# Minibinder design against a DUF3467 protein

The target was a DUF3467 domain-containing protein from Chloroflexota.

Target sequence: MSKSSQKPPVGGHVQIQLPGTLEPIYANFALITNSPSEIVIDLAQILPRTSQALIKARVIMTPTNAKALYQALEGHLKKYEEKYGEIRLPQNPTLADELFRSLSSSQDPGEE

Starting binder sequence: DPNVTTFTIKVDKDGKVLGYSDTVKSATAKVYSDKIDGEEWYLVIIDFTDKNGQEYTAVYFTNDPDLTAKIILQ

Folding the sequences together gives this model.
């Protein structure tokens, strides 16, 4: 049954189906690493006062797909903020944050 | 243990790495903090390398002032 049951999606459109048994995870921890050809994102839930982050999901993407996801997520969160208000992140300016901003100013600003 | 690798990285609120387990070769951290709804929250980002040279980035968001990351890989 290799031909007639393997028809491509109609019109070449991507068709996305959510299975009824998909088990969602809650994640508040991510561990990112790579092999030579793949980006690996491990997702975990850290519970208060536990000493451990046990991985609940591992996502493996090509570097191209990971970069595309990164850019799409940024755009989606901007739309979210337009509708629902700013997503607050901690904004204590650390030394590392100051260095990133200095590099974006197109000079060697010095960290002194 | 033979099927478990544990990375422990102790970080203070200023993003200083205070120490790490034998499985870690090097680590740097960035910590951002702010009050959200009257409660202090921390965004922690740790770049580290294990003894085999594998590079990792850990990111987590917590209201626990103990910012130590303990990561158990099986």
């Amino acid at each position: 049954m290799s031909k007639s049951s393997q028809k491509p999606p109609v019109g070449g459109h991507v068709q996305i189906q959510l299975p009824g048994t998909l088990e969602p995870i809650y994640a508040n921890f991510a561990l990112i690493t790579n092999s030579p050809s793949e980006i690996v994102i491990d997702l975990a839930q850290i519970l208060p006062r536990t000493s451990q982050a046990l991985i609940k999901a591992r996502v493996i993407m090509t570097p191209t797909n990971a970069k595309a996801l990164y850019q799409a997520l940024e755009g989606h969160l901007k739309k979210y903020e337009e509708k629902y208000g700013e997503i607050r992140l901690p904004q204590n300016p650390t030394l590392a944050d100051e260095l990133f901003r200095s590099l974006s100013s197109s000079q060697d600003p010095g960290e002194e | 243990d033979p099927n478990v690798t544990t990375f422990t990285i102790k970080v203070d609120k200023d993003g200083k790495v205070l120490g790490y387990s034998d499985t870690v070769k090097s680590a740097t951290a960035k910590v951002y903090s702010d009050k959200i709804d009257g409660e202090e929250w921390y965004l922690v980002i740790i770049d580290f390398t294990d003894k085999n040279g594998q590079e990792y980035t850990a990111v987590y968001f917590t209201n626990d002032p103990d910012l130590t990351a303990k990561i158990i890989l099986q």

All structures and outcomes here come from computed predictions, and no affinity was measured.

## Loop position 68 and the side chains near target Leu31

The first step was T68S, in a binder loop, and it ranked better than the starting design. Thr68 had made no steady contact with the target, and the smaller serine only grazed target Ser51. The larger changes lay elsewhere: binder Val31 gained side-chain packing and a backbone hydrogen bond with target Thr94, and binder Asp14 also formed a hydrogen bond to that residue. Any benefit was therefore probably indirect. This design became the baseline, the best so far, against which further swaps were compared.

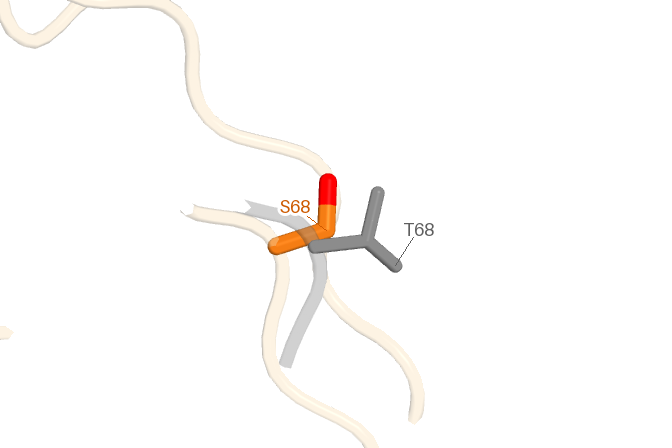
T68S, with no target residue near enough to draw; in the close-ups the old side chain is gray, the new one orange and target residues blue. These views use one predicted model apiece and draw its polar contacts as dashes; a bond that most other predictions lack is treated as absent in the text.

Next came F48L, in binder strand 4, and predicted affinity decreased. Phe48 had rested against target Leu31, whereas leucine made no steady contact. Binder Ile72 also lost its packing with target Gln52 and its backbone bond to Ala53, and binder Asp64 traded contact with target Pro48 for a hydrogen bond to the Arg49 backbone. Leucine is hydrophobic too, but it seemed to lack the ring's reach.

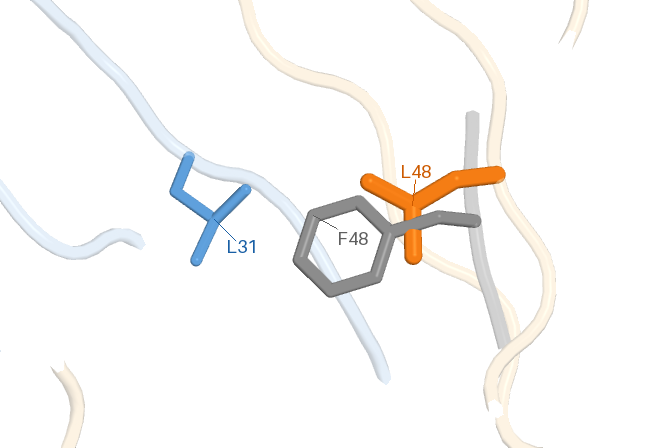
F48L, shown with target Leu31.

F48A+L73M was also predicted to weaken binding. Alanine left target Leu31 untouched. In binder strand 6, Leu73 had lain against target Leu31 and Ile55, but methionine only brushed Leu31. The backbone bond between binder Ile72 and target Ala53 was among the other losses. Both swaps uncovered the same hydrophobic patch, a plausible cause, although their shares could not be separated.

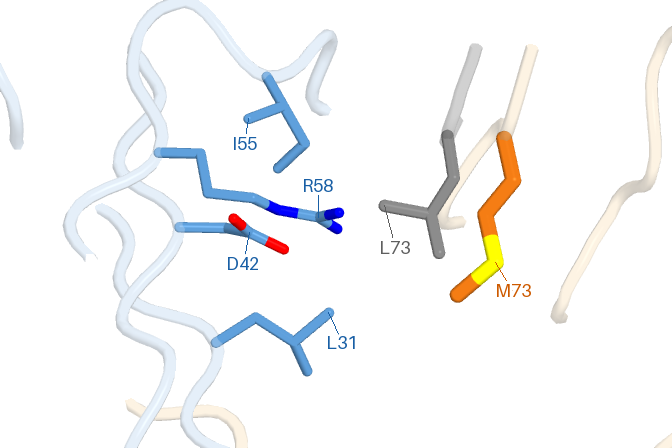
L73M, shown with target Leu31, Asp42, Ile55 and Arg58.

S68I made the design less likely to bind, by the model. Isoleucine skimmed target Ser51 much as serine had, so the local contacts did not explain the drop. Farther off, binder Val31 lost its hold on target Thr94, and binder Ser33 lost its backbone pairing with target Asn92. A bulkier, branched residue in this loop may have shifted how the binder sat. The baseline kept Ser68.

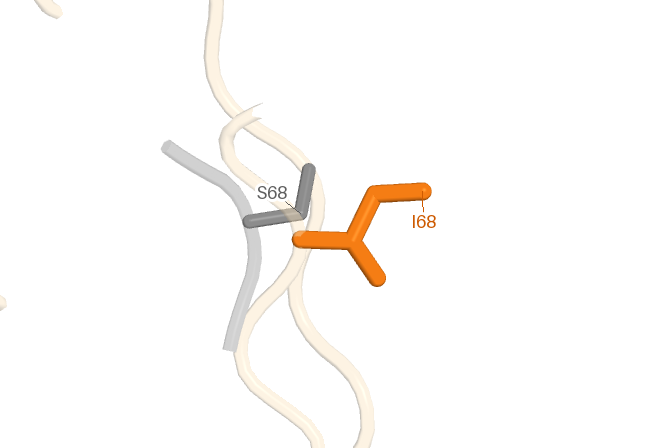
S68I, with no target residue close enough to appear.

## Strand 3 and the target segment from Arg88 to Thr94

With V31L, predicted affinity was about unchanged. Binder Val31 had both packed against target Thr94 and paired with its backbone, while leucine lightly touched Asn92, Pro93 and Thr94. Binder Lys35 lost a hydrogen bond to target Arg88, and binder Asp64 again switched from target Pro48 to Arg49. The close fit to Thr94 was apparently dispensable with leucine in place, but the swap brought no advantage and was not carried forward.

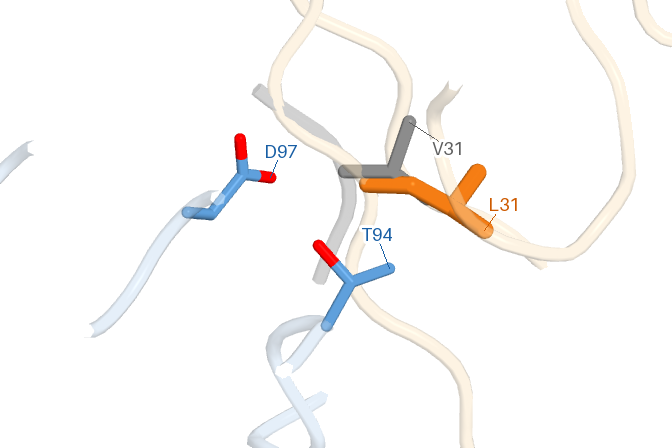
V31L, shown with target Thr94 and Asp97.

D34V was predicted to weaken binding greatly. Binder Asp34 had formed a salt bridge with target Arg88 and lain against Pro90. With valine, the model could no longer place the binder on the target with confidence. Valine suits a strand but cannot answer arginine's positive charge, which suggests that the salt bridge helped anchor this edge of the interface.

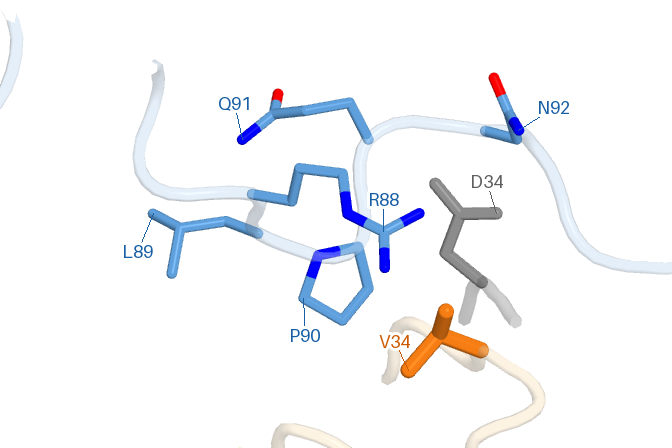
D34V, shown with the target stretch from Arg88 to Asn92.

V31S ranked worse than the baseline. Serine made only glancing contact with target Pro93 and Thr94, in place of valine's packing and backbone bond. At a distance, binder Lys70 lost contact with target Gln52 and binder Ile72 lost its bond to target Ala53. Leucine had given up the close fit to Thr94 without a penalty, so that loss alone was an unlikely explanation. Position 31 may simply have needed a nonpolar side chain of some bulk.

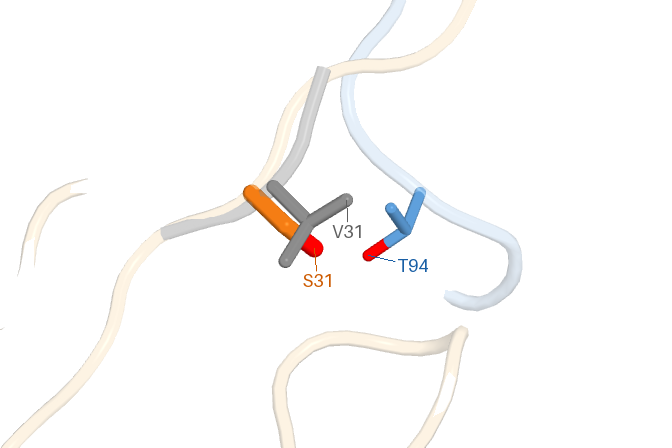
V31S, shown with target Thr94.

## Strand 5 and its neighbours

Y56D, in binder strand 5, was expected to reduce affinity sharply. Tyr56 had covered target Leu31 and Thr33, right beside the backbone pairing of binder Thr57 with target Ile32. The aspartate variant yielded no reliable bound structure. The likely problem was that a short, charged group had replaced a broad ring over a partly hydrophobic surface.

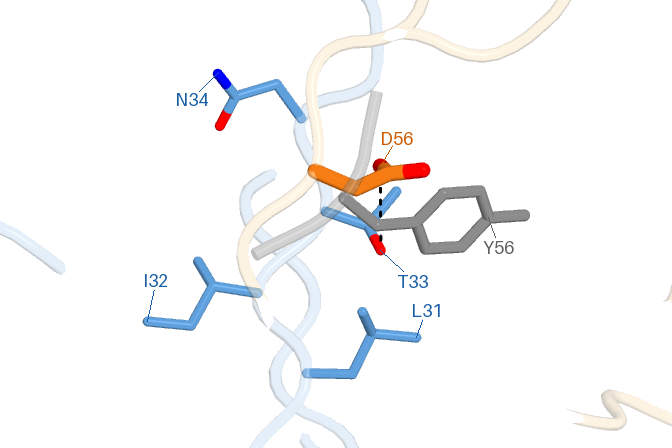
Y56D, shown with target Leu31, Ile32, Thr33 and Asn34.

For Y32Q+A58M, predicted affinity decreased. Binder Tyr32 had spread across target Pro90, Asn92 and Pro93, and glutamine kept only Pro90. Methionine at binder position 58 retained alanine's contact with target Phe29 and extended to Leu31. Hydrogen bonds to target Arg88, Asn92 and Thr94 were lost elsewhere. Aromatic rings stack well against proline, so removing the tyrosine was a reasonable suspect, but crowding by methionine could not be excluded.

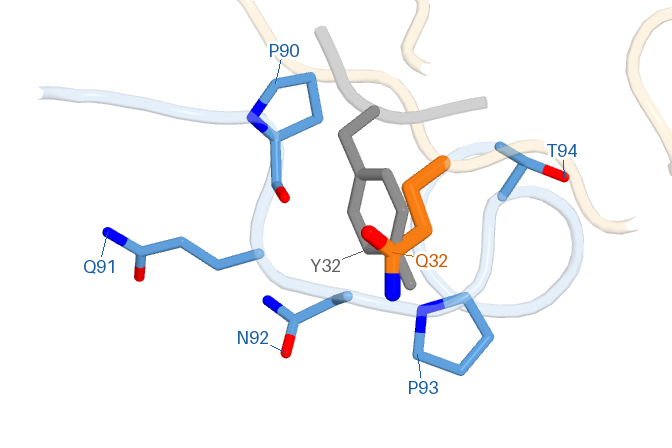
Y32Q, shown with the target stretch from Pro90 to Thr94.

Y32Q+I71L likewise ranked worse. This time glutamine reached target Pro90 and Asn92, but still missed Pro93. In binder strand 6, Ile71 had contacted target Phe29 and Leu31, while leucine met only Phe29. Binder Val31 also lost its backbone bond to target Thr94, and binder Ile72 came away from target Gln52. Each swap reduced nonpolar coverage, and because Y32Q was never tried alone, its own cost remained uncertain.

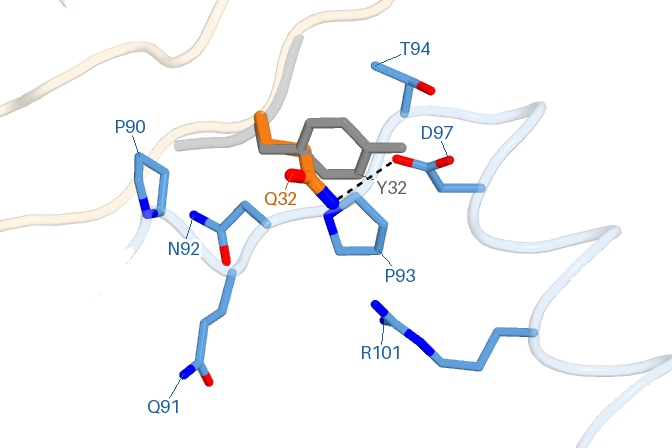
Y32Q, shown with target residues including Pro90, Asn92, Pro93 and Thr94.

S33Y+Y56F left the design about as likely to bind as before, by the model. Binder Tyr33 kept serine's backbone pairing with target Asn92 but lost a further hydrogen bond to it. Phe56 covered target Leu31 and Thr33 just as tyrosine had, suggesting that the ring mattered more than the hydroxyl. The contacts of binder Asp14 and Val31 with target Thr94 disappeared with no net cost, which cast doubt on them as the source of the first step's gain. Neither swap was kept.

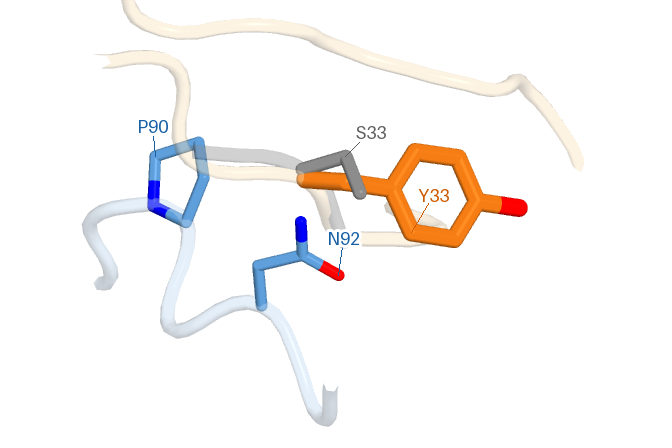
S33Y, shown with target Pro90 and Asn92.

Y56K was predicted to weaken binding. Tyrosine's contacts with target Leu31 and Thr33 gave way to a complex that could not be modelled with confidence. The drop was smaller than with aspartate, perhaps because lysine has a longer nonpolar stem. Still, neither charge substituted for the ring.

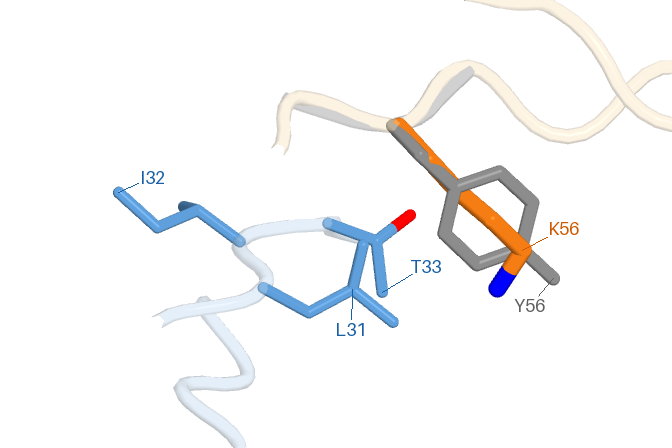
Y56K laid onto the earlier design's pose, with target Leu31, Ile32 and Thr33.

After I36Q+Y56Q, predicted affinity fell steeply. Binder Ile36, in strand 3, had leaned against target Arg88, and binder Tyr56 against target Leu31 and Thr33. With glutamine at both positions, no trustworthy binding arrangement emerged. This fitted a need for an aromatic residue at position 56, although the loss of Ile36 may have contributed too. The baseline still carried only T68S.

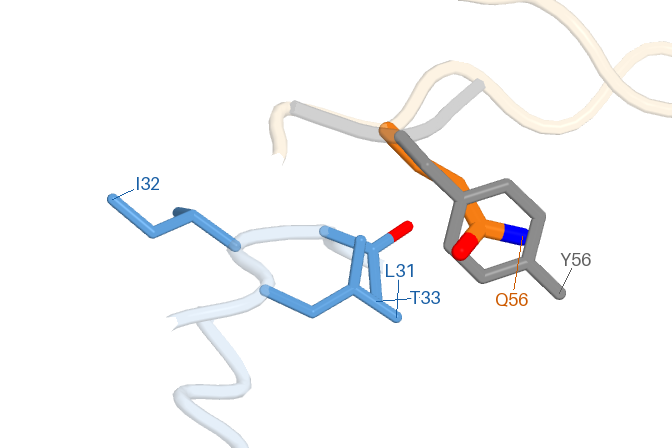
Y56Q, shown with target Leu31, Ile32 and Thr33.

## Position 61, strand 6 and the adjoining loop

F61Y+A69V was expected to enhance affinity. In binder strand 5, Tyr61 stayed against target Pro90, as phenylalanine had. In strand 6, Ala69 had just reached target Ser51, whereas valine also lightly touched Phe29, Ile46 and Ala53. Contacts between binder Asp64 and target Pro48, and between binder Ile72 and target Gln52, were lost. Valine favors strands and may have filled the space better, but the new contacts were faint and neither swap was tested alone. Both joined the baseline.

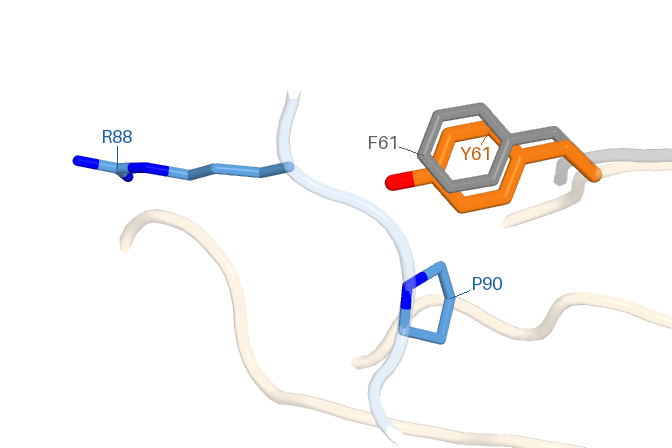
F61Y, shown with target Arg88 and Pro90.

L73F ranked better than this new baseline. Phenylalanine met the same target residues as leucine, Leu31 and Ile55, but with a larger, flatter surface. The rest of strand 6 shifted too: binder Val69 settled against target Phe29, binder Ile71 reached target Ile55, and binder Ile72 took over from Lys70 in contacting target Gln52. The ring probably filled the hydrophobic patch more fully and seated the strand more closely. Phe73 was carried forward.

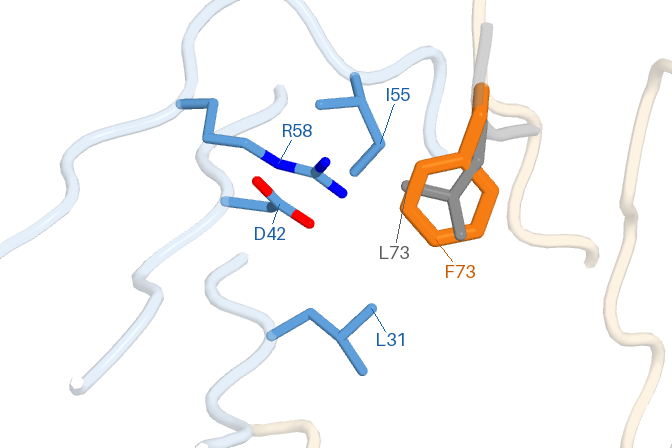
L73F, shown with target Leu31, Asp42, Ile55 and Arg58.

S68Y made the design far less likely to bind, by the model. Where serine had grazed target Ser51, tyrosine packed against it and added a hydrogen bond involving the backbone. However, binder Val69 lost its contact with target Phe29. These changes hardly accounted for so large a drop, but the position showed a consistent trend: threonine, isoleucine and tyrosine all fared worse than serine, suggesting that the loop tolerated bulk poorly.

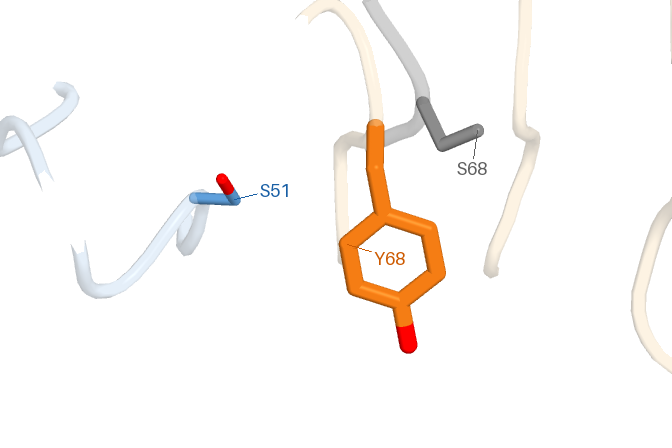
S68Y, shown with target Ser51.

## The resulting design

The best design combined F61Y+T68S+A69V+L73F. It ranked far better than the start, and its interface was predicted with confidence.

Final binder sequence: DPNVTTFTIKVDKDGKVLGYSDTVKSATAKVYSDKIDGEEWYLVIIDFTDKNGQEYTAVYYTNDPDLSVKIIFQ

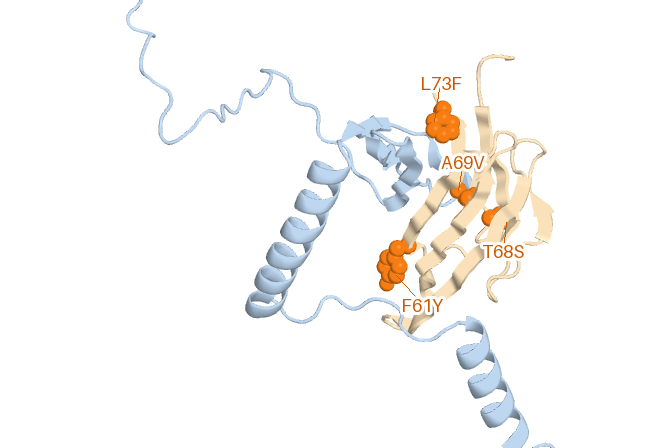
The final complex, with the target in pale blue, the binder in pale orange and the side chains that differ from the start as orange spheres.

## What this target wants from a binder

The predictions favor a binder that pairs backbone to backbone with the target along three strands. Binder Thr57 and Val59 paired with target Ile32 and Ala30, binder Lys70 and Ile72 with target Ser51, Ala53 and Ile55, and binder Val31 and Ser33 with target Thr94 and Asn92.

They also favor broad hydrophobic cover over target Phe29, Leu31 and Ile55. The best-supported choices were phenylalanine at binder positions 48 and 73 and an aromatic ring at 56, where phenylalanine appeared to serve as well as tyrosine. Binder Ala58, Tyr60, Val69 and Ile71 completed this surface, though none was varied alone.

Around target Arg88 and Pro90, the predictions favor Asp34 on the binder for its salt bridge and a nonpolar residue at position 31. Aromatic rings at binder positions 32 and 61 suited the target's prolines, with support only from paired swaps.

The changes to avoid, by the model, are charged or polar replacements for the ring at 56, smaller side chains at 48, loss of the acid at 34, serine at 31, and bulk at loop position 68, even when that bulk adds contact with the target.